# Reading mutations in a minibinder against SdhE

The target is the FAD assembly factor SdhE from Elstera.

Target sequence: MTDDLTTRRKRILFQARHRGTKEADLLIGRFVEAHLDGFSVAELDALEAVMAEQDLDLVAWIIGGVTPPEASNTPMLARIIAHHRAA

Starting binder sequence: PPPLSEEEKEEIRRLILKALDEMPGVSEEKKERVVRALFKFAEDRPSSLRLLADIAYLVNKGKILANAFKQVLRFFLKYDLEEDLYREVFEQ

The predicted pose of the binder on its target:
């Protein structure tokens, strides 16, 4: 029960920090580190969907100002964009 | 990740310099300094340079604005402890 969510959060944090490109690791990992403990199951689902996107797309959307396509333009992505704007 | 070939390095350099040409008020000397800084760490992080080259390509295609590319460069340079260079080149 609680252990299942704790294990899921640990996996997500590891995945966010190990995307394979150091800049993408920092881009996603800093947001995940700051917010992960407070996420509901639904927010974890949304986060994992964003984490499934390609590093180029994530950098382009979050830093590069490119408007994501509708299917990718989710509230969770908007939160990540806002986090980097405030940093 | 595999190391960058000399051919890849030259193409990446070309893409980044072309993207930097979209920025008004940056001298050729300053562009070369930014490129040298980005390539100083290429041997350790070739995937980072490949990613940056892909972003530069989007800038060259008009998909990313020059000001946004400056913020991408700041992000890459800050991690490599070159933020003073970023300020000197882009914030004078």
């Amino acid at each position: 029960m609680t252990d299942d969510l704790t294990t899921r959060r640990k996996r997500i944090l590891f995945q966010a920090r190990h995307r394979g490109t150091k800049e993408a690791d920092l881009l996603i990992g800093r947001f995940v580190e700051a917010h992960l403990d407070g996420f509901s199951v639904a927010e974890l689902d949304a986060l994992e969907a964003v984490m499934a996107e390609q590093d180029l797309d994530l950098v382009a959307w979050i830093i590069g100002g490119v408007t994501p396509p509708e299917a990718s333009n989710t509230p969770m992505l908007a939160r990540i964009i806002a986090h980097h704007r405030a940093a | 990740p595999p190391p960058l070939s000399e051919e890849e390095k030259e193409e990446i350099r070309r893409l980044i310099l072309k993207a930097l040409d979209e920025m008004p008020g940056v001298s050729e000397e300053k562009k070369e300094r930014v490129v040298r800084a980005l390539f100083k760490f290429a041997e350790d992080r070739p995937s980072s340079l490949r990613l940056l080259a892909d972003i530069a390509y989007l800038v060259n295609k008009g998909k990313i604005l020059a000001n946004a590319f400056k913020q991408v460069l700041r992000f890459f340079l800050k991690y490599d402890l070159e933020e003073d260079l970023y300020r000197e080149v882009f914030e004078q």

All structures and binding effects here are computed rather than measured, so they may be mistaken.

## 1. Candidate L51F

L51, on the binder's helix 3, rests against target T21 and L56. The L51F mutant looks like a big step backward in predicted binding. The model finds no reliable docking for it. A rigid aromatic ring may be too bulky for the space that leucine fills.

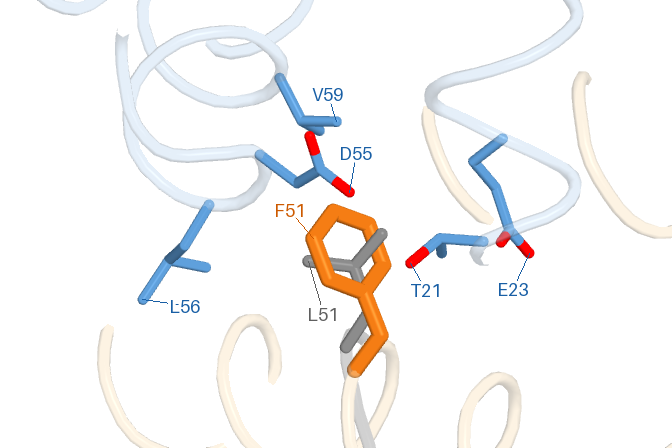
L51F near target T21, E23, D55, L56 and V59, with the old side chain gray, the new one orange and target residues blue. Only one of the repeated predictions is pictured each time, with dashes for its possible hydrogen bonds; the text counts only contacts that most of the models share.

## 2. Candidate S48M + F76N

Binder S48, on helix 3, hydrogen-bonds to target E23, and F76, on helix 4, lies against the same glutamate. Together the mutations are predicted to make binding much worse. No dependable complex emerges. Losing either the hydroxyl or the ring beside E23 could be responsible.

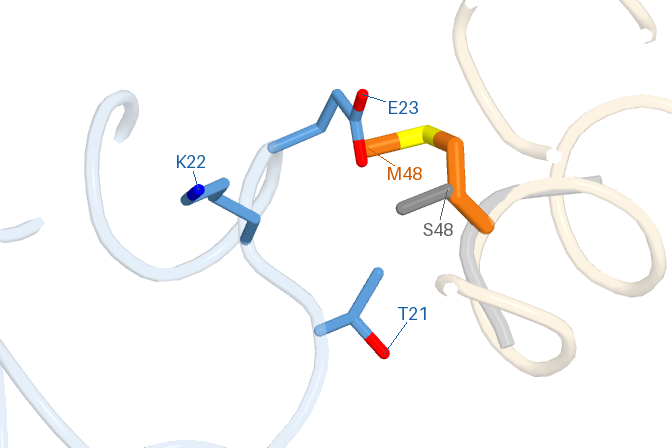
S48M, overlaid on the parent's pose, near target T21, K22 and E23.

## 3. Candidate I55L + A68G

Binder I55, on helix 3, touches target L56 and V59, while A68, on helix 4, sits against target G64. We classify this mutant as strongly affinity-enhancing in the prediction, and it becomes the parent. L55 keeps the same partners, and G68 only grazes target I63 and G64. Removing a methyl group may let the helix settle closer, though this pair alone cannot assign the credit.

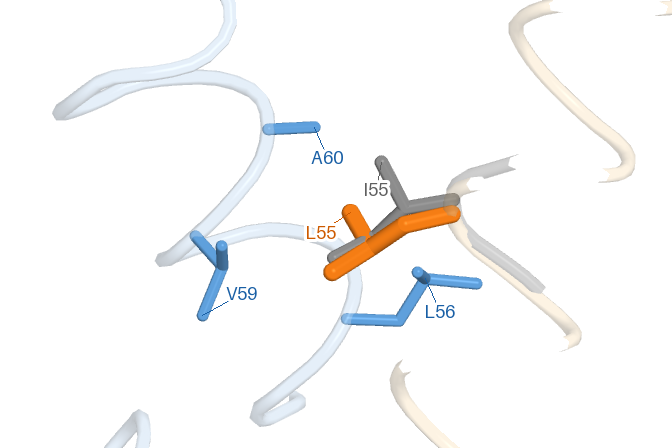
I55L beside target L56, V59 and A60.

## 4. Candidate D44M

D44, on the binder's helix 2, just brushes target K22. For binding to SdhE, D44M is computed to be highly unfavorable. The binder no longer takes a well-defined position. So faint a contact does not explain this, although the aspartate's charge might help near the lysine.

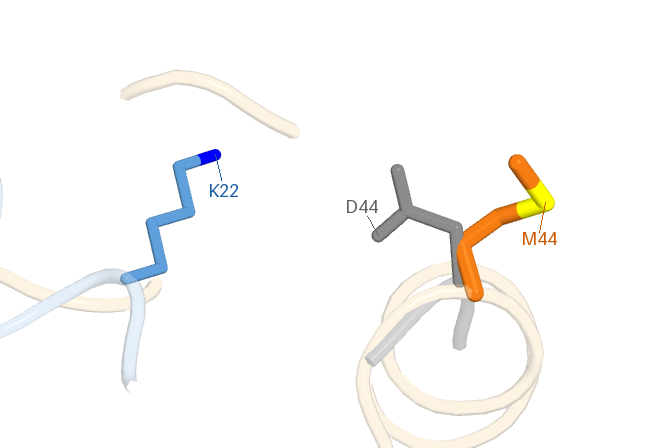
D44M beside target K22.

## 5. Candidate G68A

Binder G68 makes only glancing contact with target I63 and G64. Set against the parent, G68A is a far weaker predicted binder. Alanine presses on G64 again, and target V59 gains binder L51 and V72 as neighbors while losing L55. This isolated reversal shows that the model prefers glycine in this background, probably because even a methyl group shifts how the helices sit.

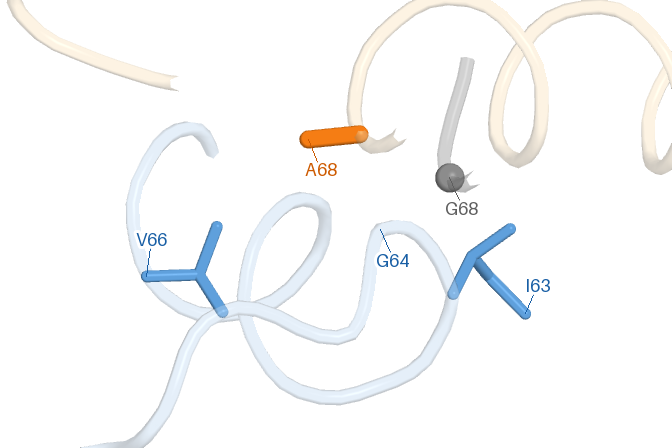
G68A near target I63, G64 and V66.

## 6. Candidate I64M

I64, in the binder loop before helix 4, touches target V66. The I64M mutant looks like an improvement in the model and becomes the parent. Methionine keeps V66 and also reaches target A60 and G64. Elsewhere, binder V72 gains target V59, and binder L58 leaves target L56. A long, flexible side chain probably follows this shallow surface better than a branched one.

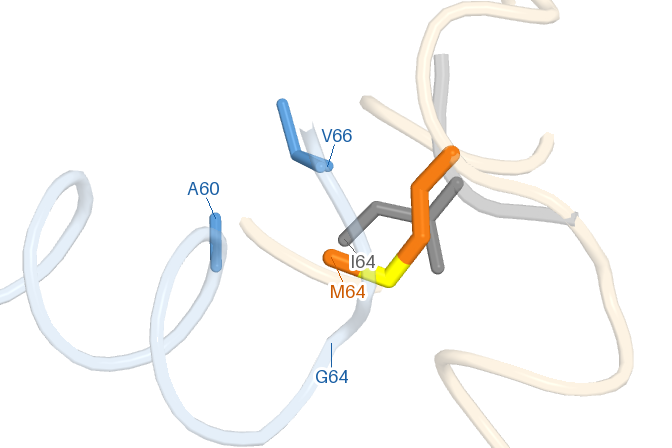
I64M beside target A60, G64 and V66.

## 7. Candidate K63N + Q71E + F75I

Binder loop residue K63 skims target V66, and Q71, on helix 4, skims target I63. On the same helix, F75 nestles among target L26, L27, I63 and H84. These mutations make the modelled binding much worse.

N63 remains marginal and E71 meets I63 and H84, but I75 reaches only E23 and L26. Binder V72 and Y79 also lose target V59 and R30, respectively. Isoleucine may be too short to replace the ring, though the other mutations could contribute.

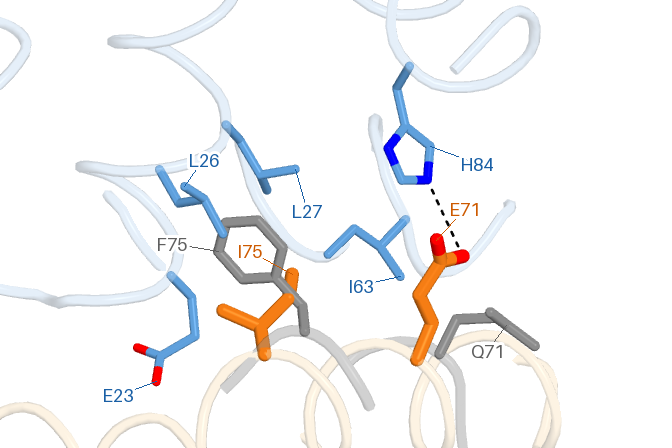
F75I and Q71E near target E23, L26, L27, I63 and H84, with the parent overlaid on the new pose.

## 8. Candidate M64Y + V72F + Y79F

Binder M64 covers target A60, G64 and V66. On helix 4, V72 touches target V59 and I63, and Y79 touches target R30. The predicted classification is strongly affinity-reducing. The model cannot place this binder with confidence. New rings at 64 and 72 may crowd the interface, but their effects cannot be separated from losing the hydroxyl at 79.

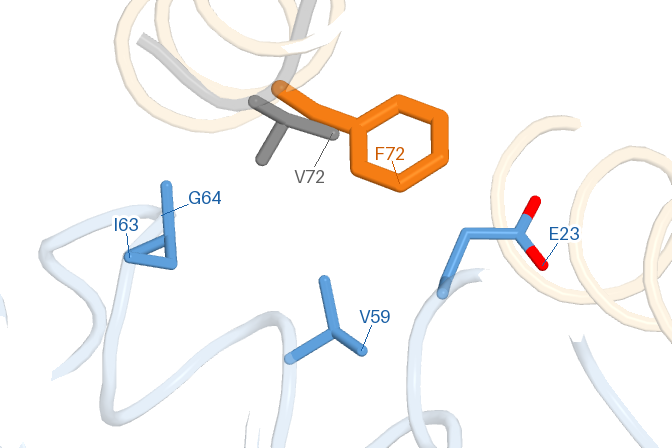
V72F, overlaid on the parent's pose, near target E23, V59, I63 and G64.

## 9. Candidate L55I + G68A + F75D

Binder L55 contacts target L56, V59 and A60, G68 lies lightly against target I63 and G64, and F75 occupies its patch around target L27. The combination is predicted to be very unfavorable. It yields no trustworthy pose. G68A was already costly alone, and aspartate at 75 would put a charge against largely nonpolar side chains. We learn little about L55I.

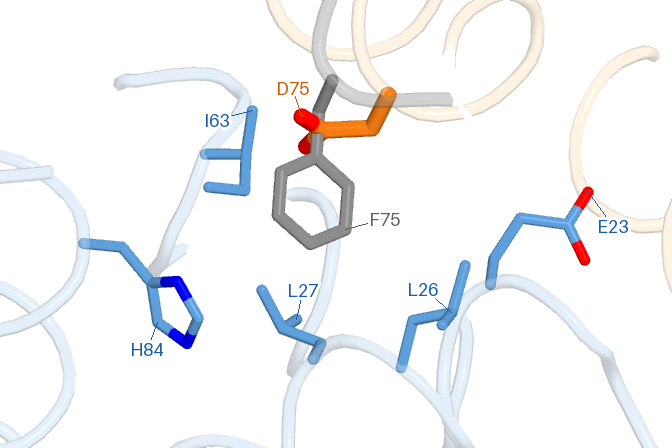
F75D, overlaid on the parent's pose, near target E23, L26, L27, I63 and H84.

## 10. Candidate L51I + F76R

In this parent, binder L51 touches target T21, E23, D55 and L56, and F76 touches target E23 and L26. The variant is expected to bind far more weakly than the parent.

I51 trades E23 for V59, and R76 forms a salt bridge with E23. Meanwhile, binder F41 and S48 lose their hold on target K22, and L55 loses target V59. The new charge pair apparently cannot make up for the disturbed packing.

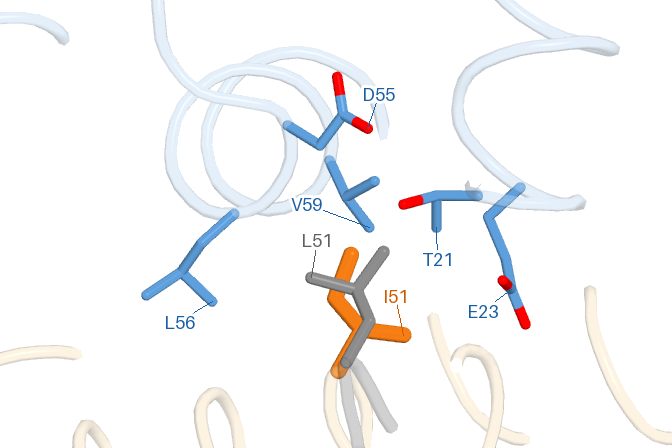
L51I near target T21, E23, D55, L56 and V59.

## 11. Candidate F75M

Binder F75 lies against target L26, L27, I63 and H84. On its own, F75M looks like a large step backward in the prediction. No convincing docking remains. Since methionine is also hydrophobic, the patch probably needs the broad, flat shape of the ring.

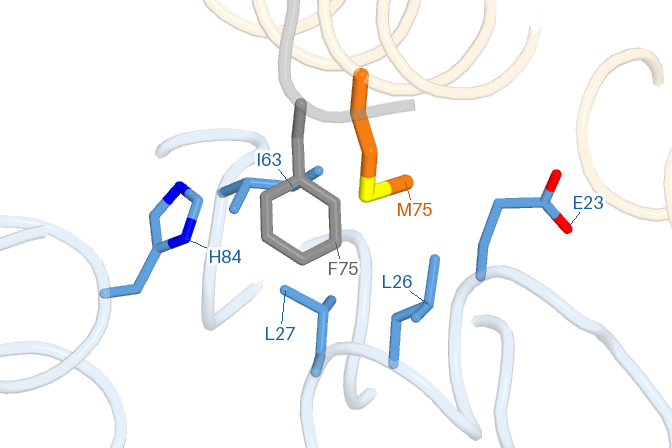
F75M near target E23, L26, L27, I63 and H84.

## 12. Candidate R45E + L55I + Q71R

Binder loop residue R45 leans on target K22 and forms a salt bridge with target D25. L55 touches target L56, V59 and A60, while Q71 hardly reaches target I63. Together these mutations improve predicted binding, and all pass into the new parent.

E45 stays against K22 but gives up the salt bridge, I55 keeps only V59, and R71 hydrogen-bonds to the backbone of I63. Binder L58 regains target L56, while binder S47 loses its hydrogen bond to the backbone of target G20. The arginine's new bond and a better charge match with K22 are plausible reasons, but neither is tested alone.

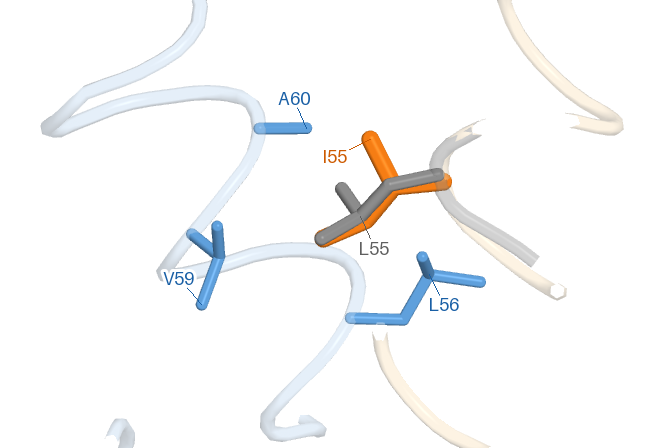
L55I beside target L56, V59 and A60.

## 13. Candidate L51N + F76S

Binder L51 sits among target T21, E23, D55 and L56, and F76 rests on target E23. The model classes this mutant as strongly affinity-reducing.

N51 keeps T21 and hydrogen-bonds to the backbone of L56, while S76 touches and hydrogen-bonds to E23. Binder I55 gains target A60, but L58 loses target L56, and E45 comes close to the like-charged target D25. The new hydrogen bonds probably do not repay the lost nonpolar surface.

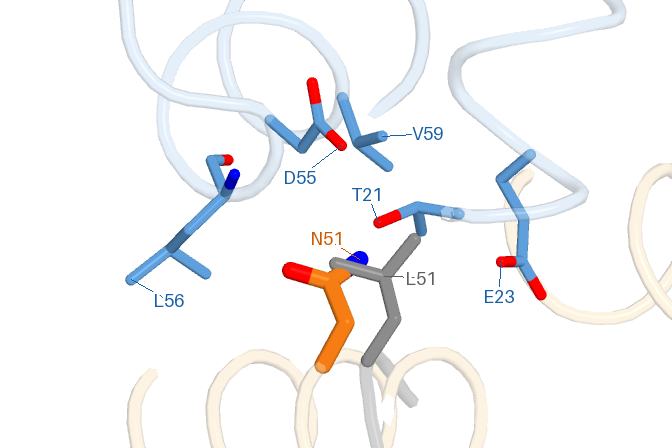
L51N near target T21, E23, D55, L56 and V59.

## 14. Candidate S47Q + F75N

Binder S47, on helix 3, grazes target G20 and T21, while F75 contacts target L27, I63 and H84. The computed effect on binding is highly unfavorable. Q47 stays peripheral, and N75 merely brushes target E23 and L26. The vacated patch is the likelier cause, consistent with every other replacement of F75.

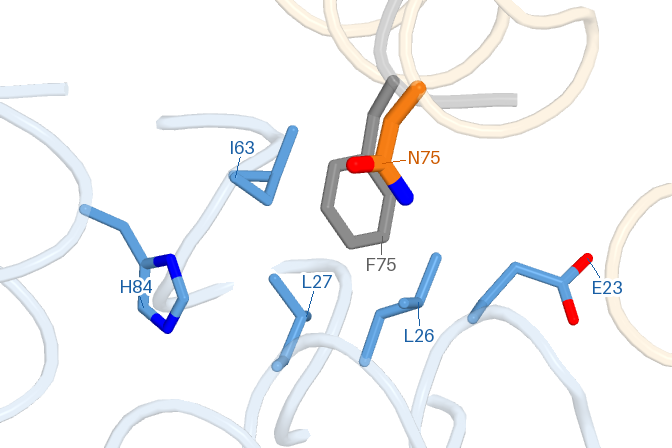
F75N near target E23, L26, L27, I63 and H84.

## 15. Candidate E45R + L51N + M64S

Binder E45 touches target K22, L51 sits between target T21 and L56, and M64 spans target A60, G64 and V66. Compared with the parent, this variant is a much weaker predicted binder. Its placement is unresolved. Shrinking hydrophobic coverage at both 51 and 64 is a likely cause, and the charge reversal cannot be judged separately.

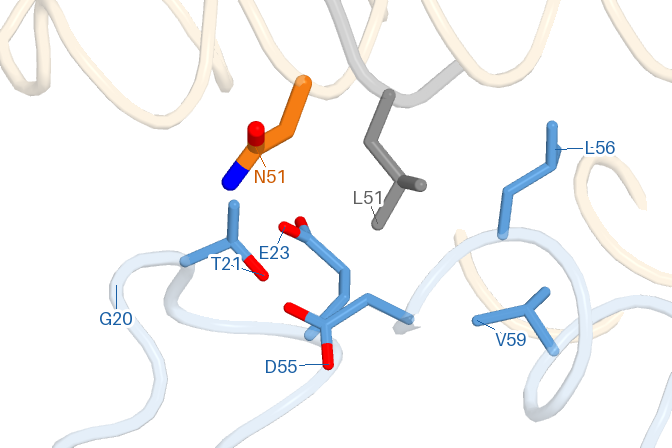
L51N, overlaid on the parent's pose, near target G20, T21, E23, D55, L56 and V59.

## 16. Candidate M23I

M23, in a binder loop, has no persistent contact with the target. In the prediction, M23I looks like a wash, so the parent stays. Isoleucine makes no lasting contact either, as we might expect of a conservative mutation away from the interface.

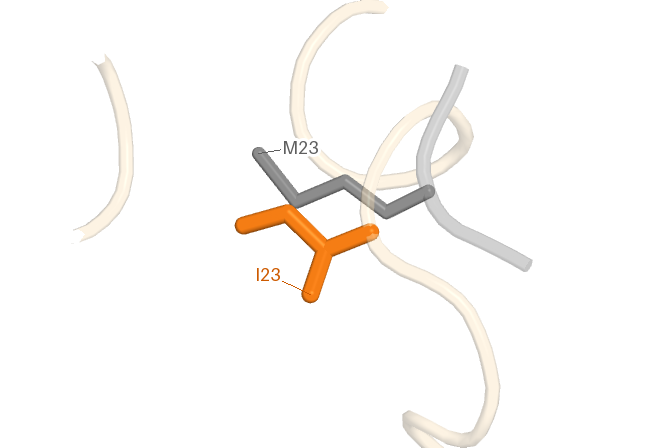
M23I, with no target residue close enough to be drawn.

## What SdhE wants from a binder

The best design is candidate 12, which has a confidently modelled interface and is predicted to bind far better than the start. It carries R45E + I64M + A68G + Q71R, with position 55 back at isoleucine.

Final binder sequence: PPPLSEEEKEEIRRLILKALDEMPGVSEEKKERVVRALFKFAEDEPSSLRLLADIAYLVNKGKMLANGFKRVLRFFLKYDLEEDLYREVFEQ

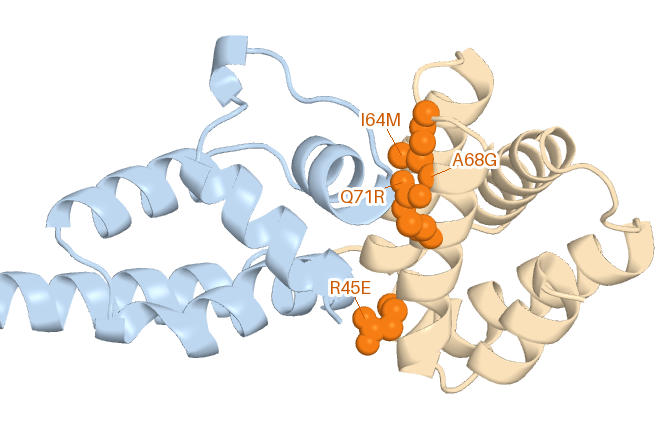
The final complex, with the target pale blue, the binder pale orange and side chains that differ from the start as orange spheres.

The predictions favor closely fitted hydrophobic side chains. The clearest preferences, each supported by a single mutation, are binder F75 against target L27, I63 and H84; leucine at 51 between target T21 and L56; flexible M64 across target A60, G64 and V66; and glycine at 68 opposite target G64. D44 is also worth keeping, for less obvious reasons.

Around these, binder D54 and L58 cover target L56, and I55 and V72 cover target V59. Both leucine and isoleucine at 55 appear in improved designs. The aromatic F76 and Y79 rest on target E23 and L26. E45 beside target K22 and R71 at the backbone of target I63 are favored only as part of a combination.

The predictions argue against replacing the ring at 75, adding one at 51, or putting even a methyl group at 68. They also discourage trading packing at 51 and 76 for polar contacts, since the candidates that gained a salt bridge or hydrogen bonds there still fared much worse.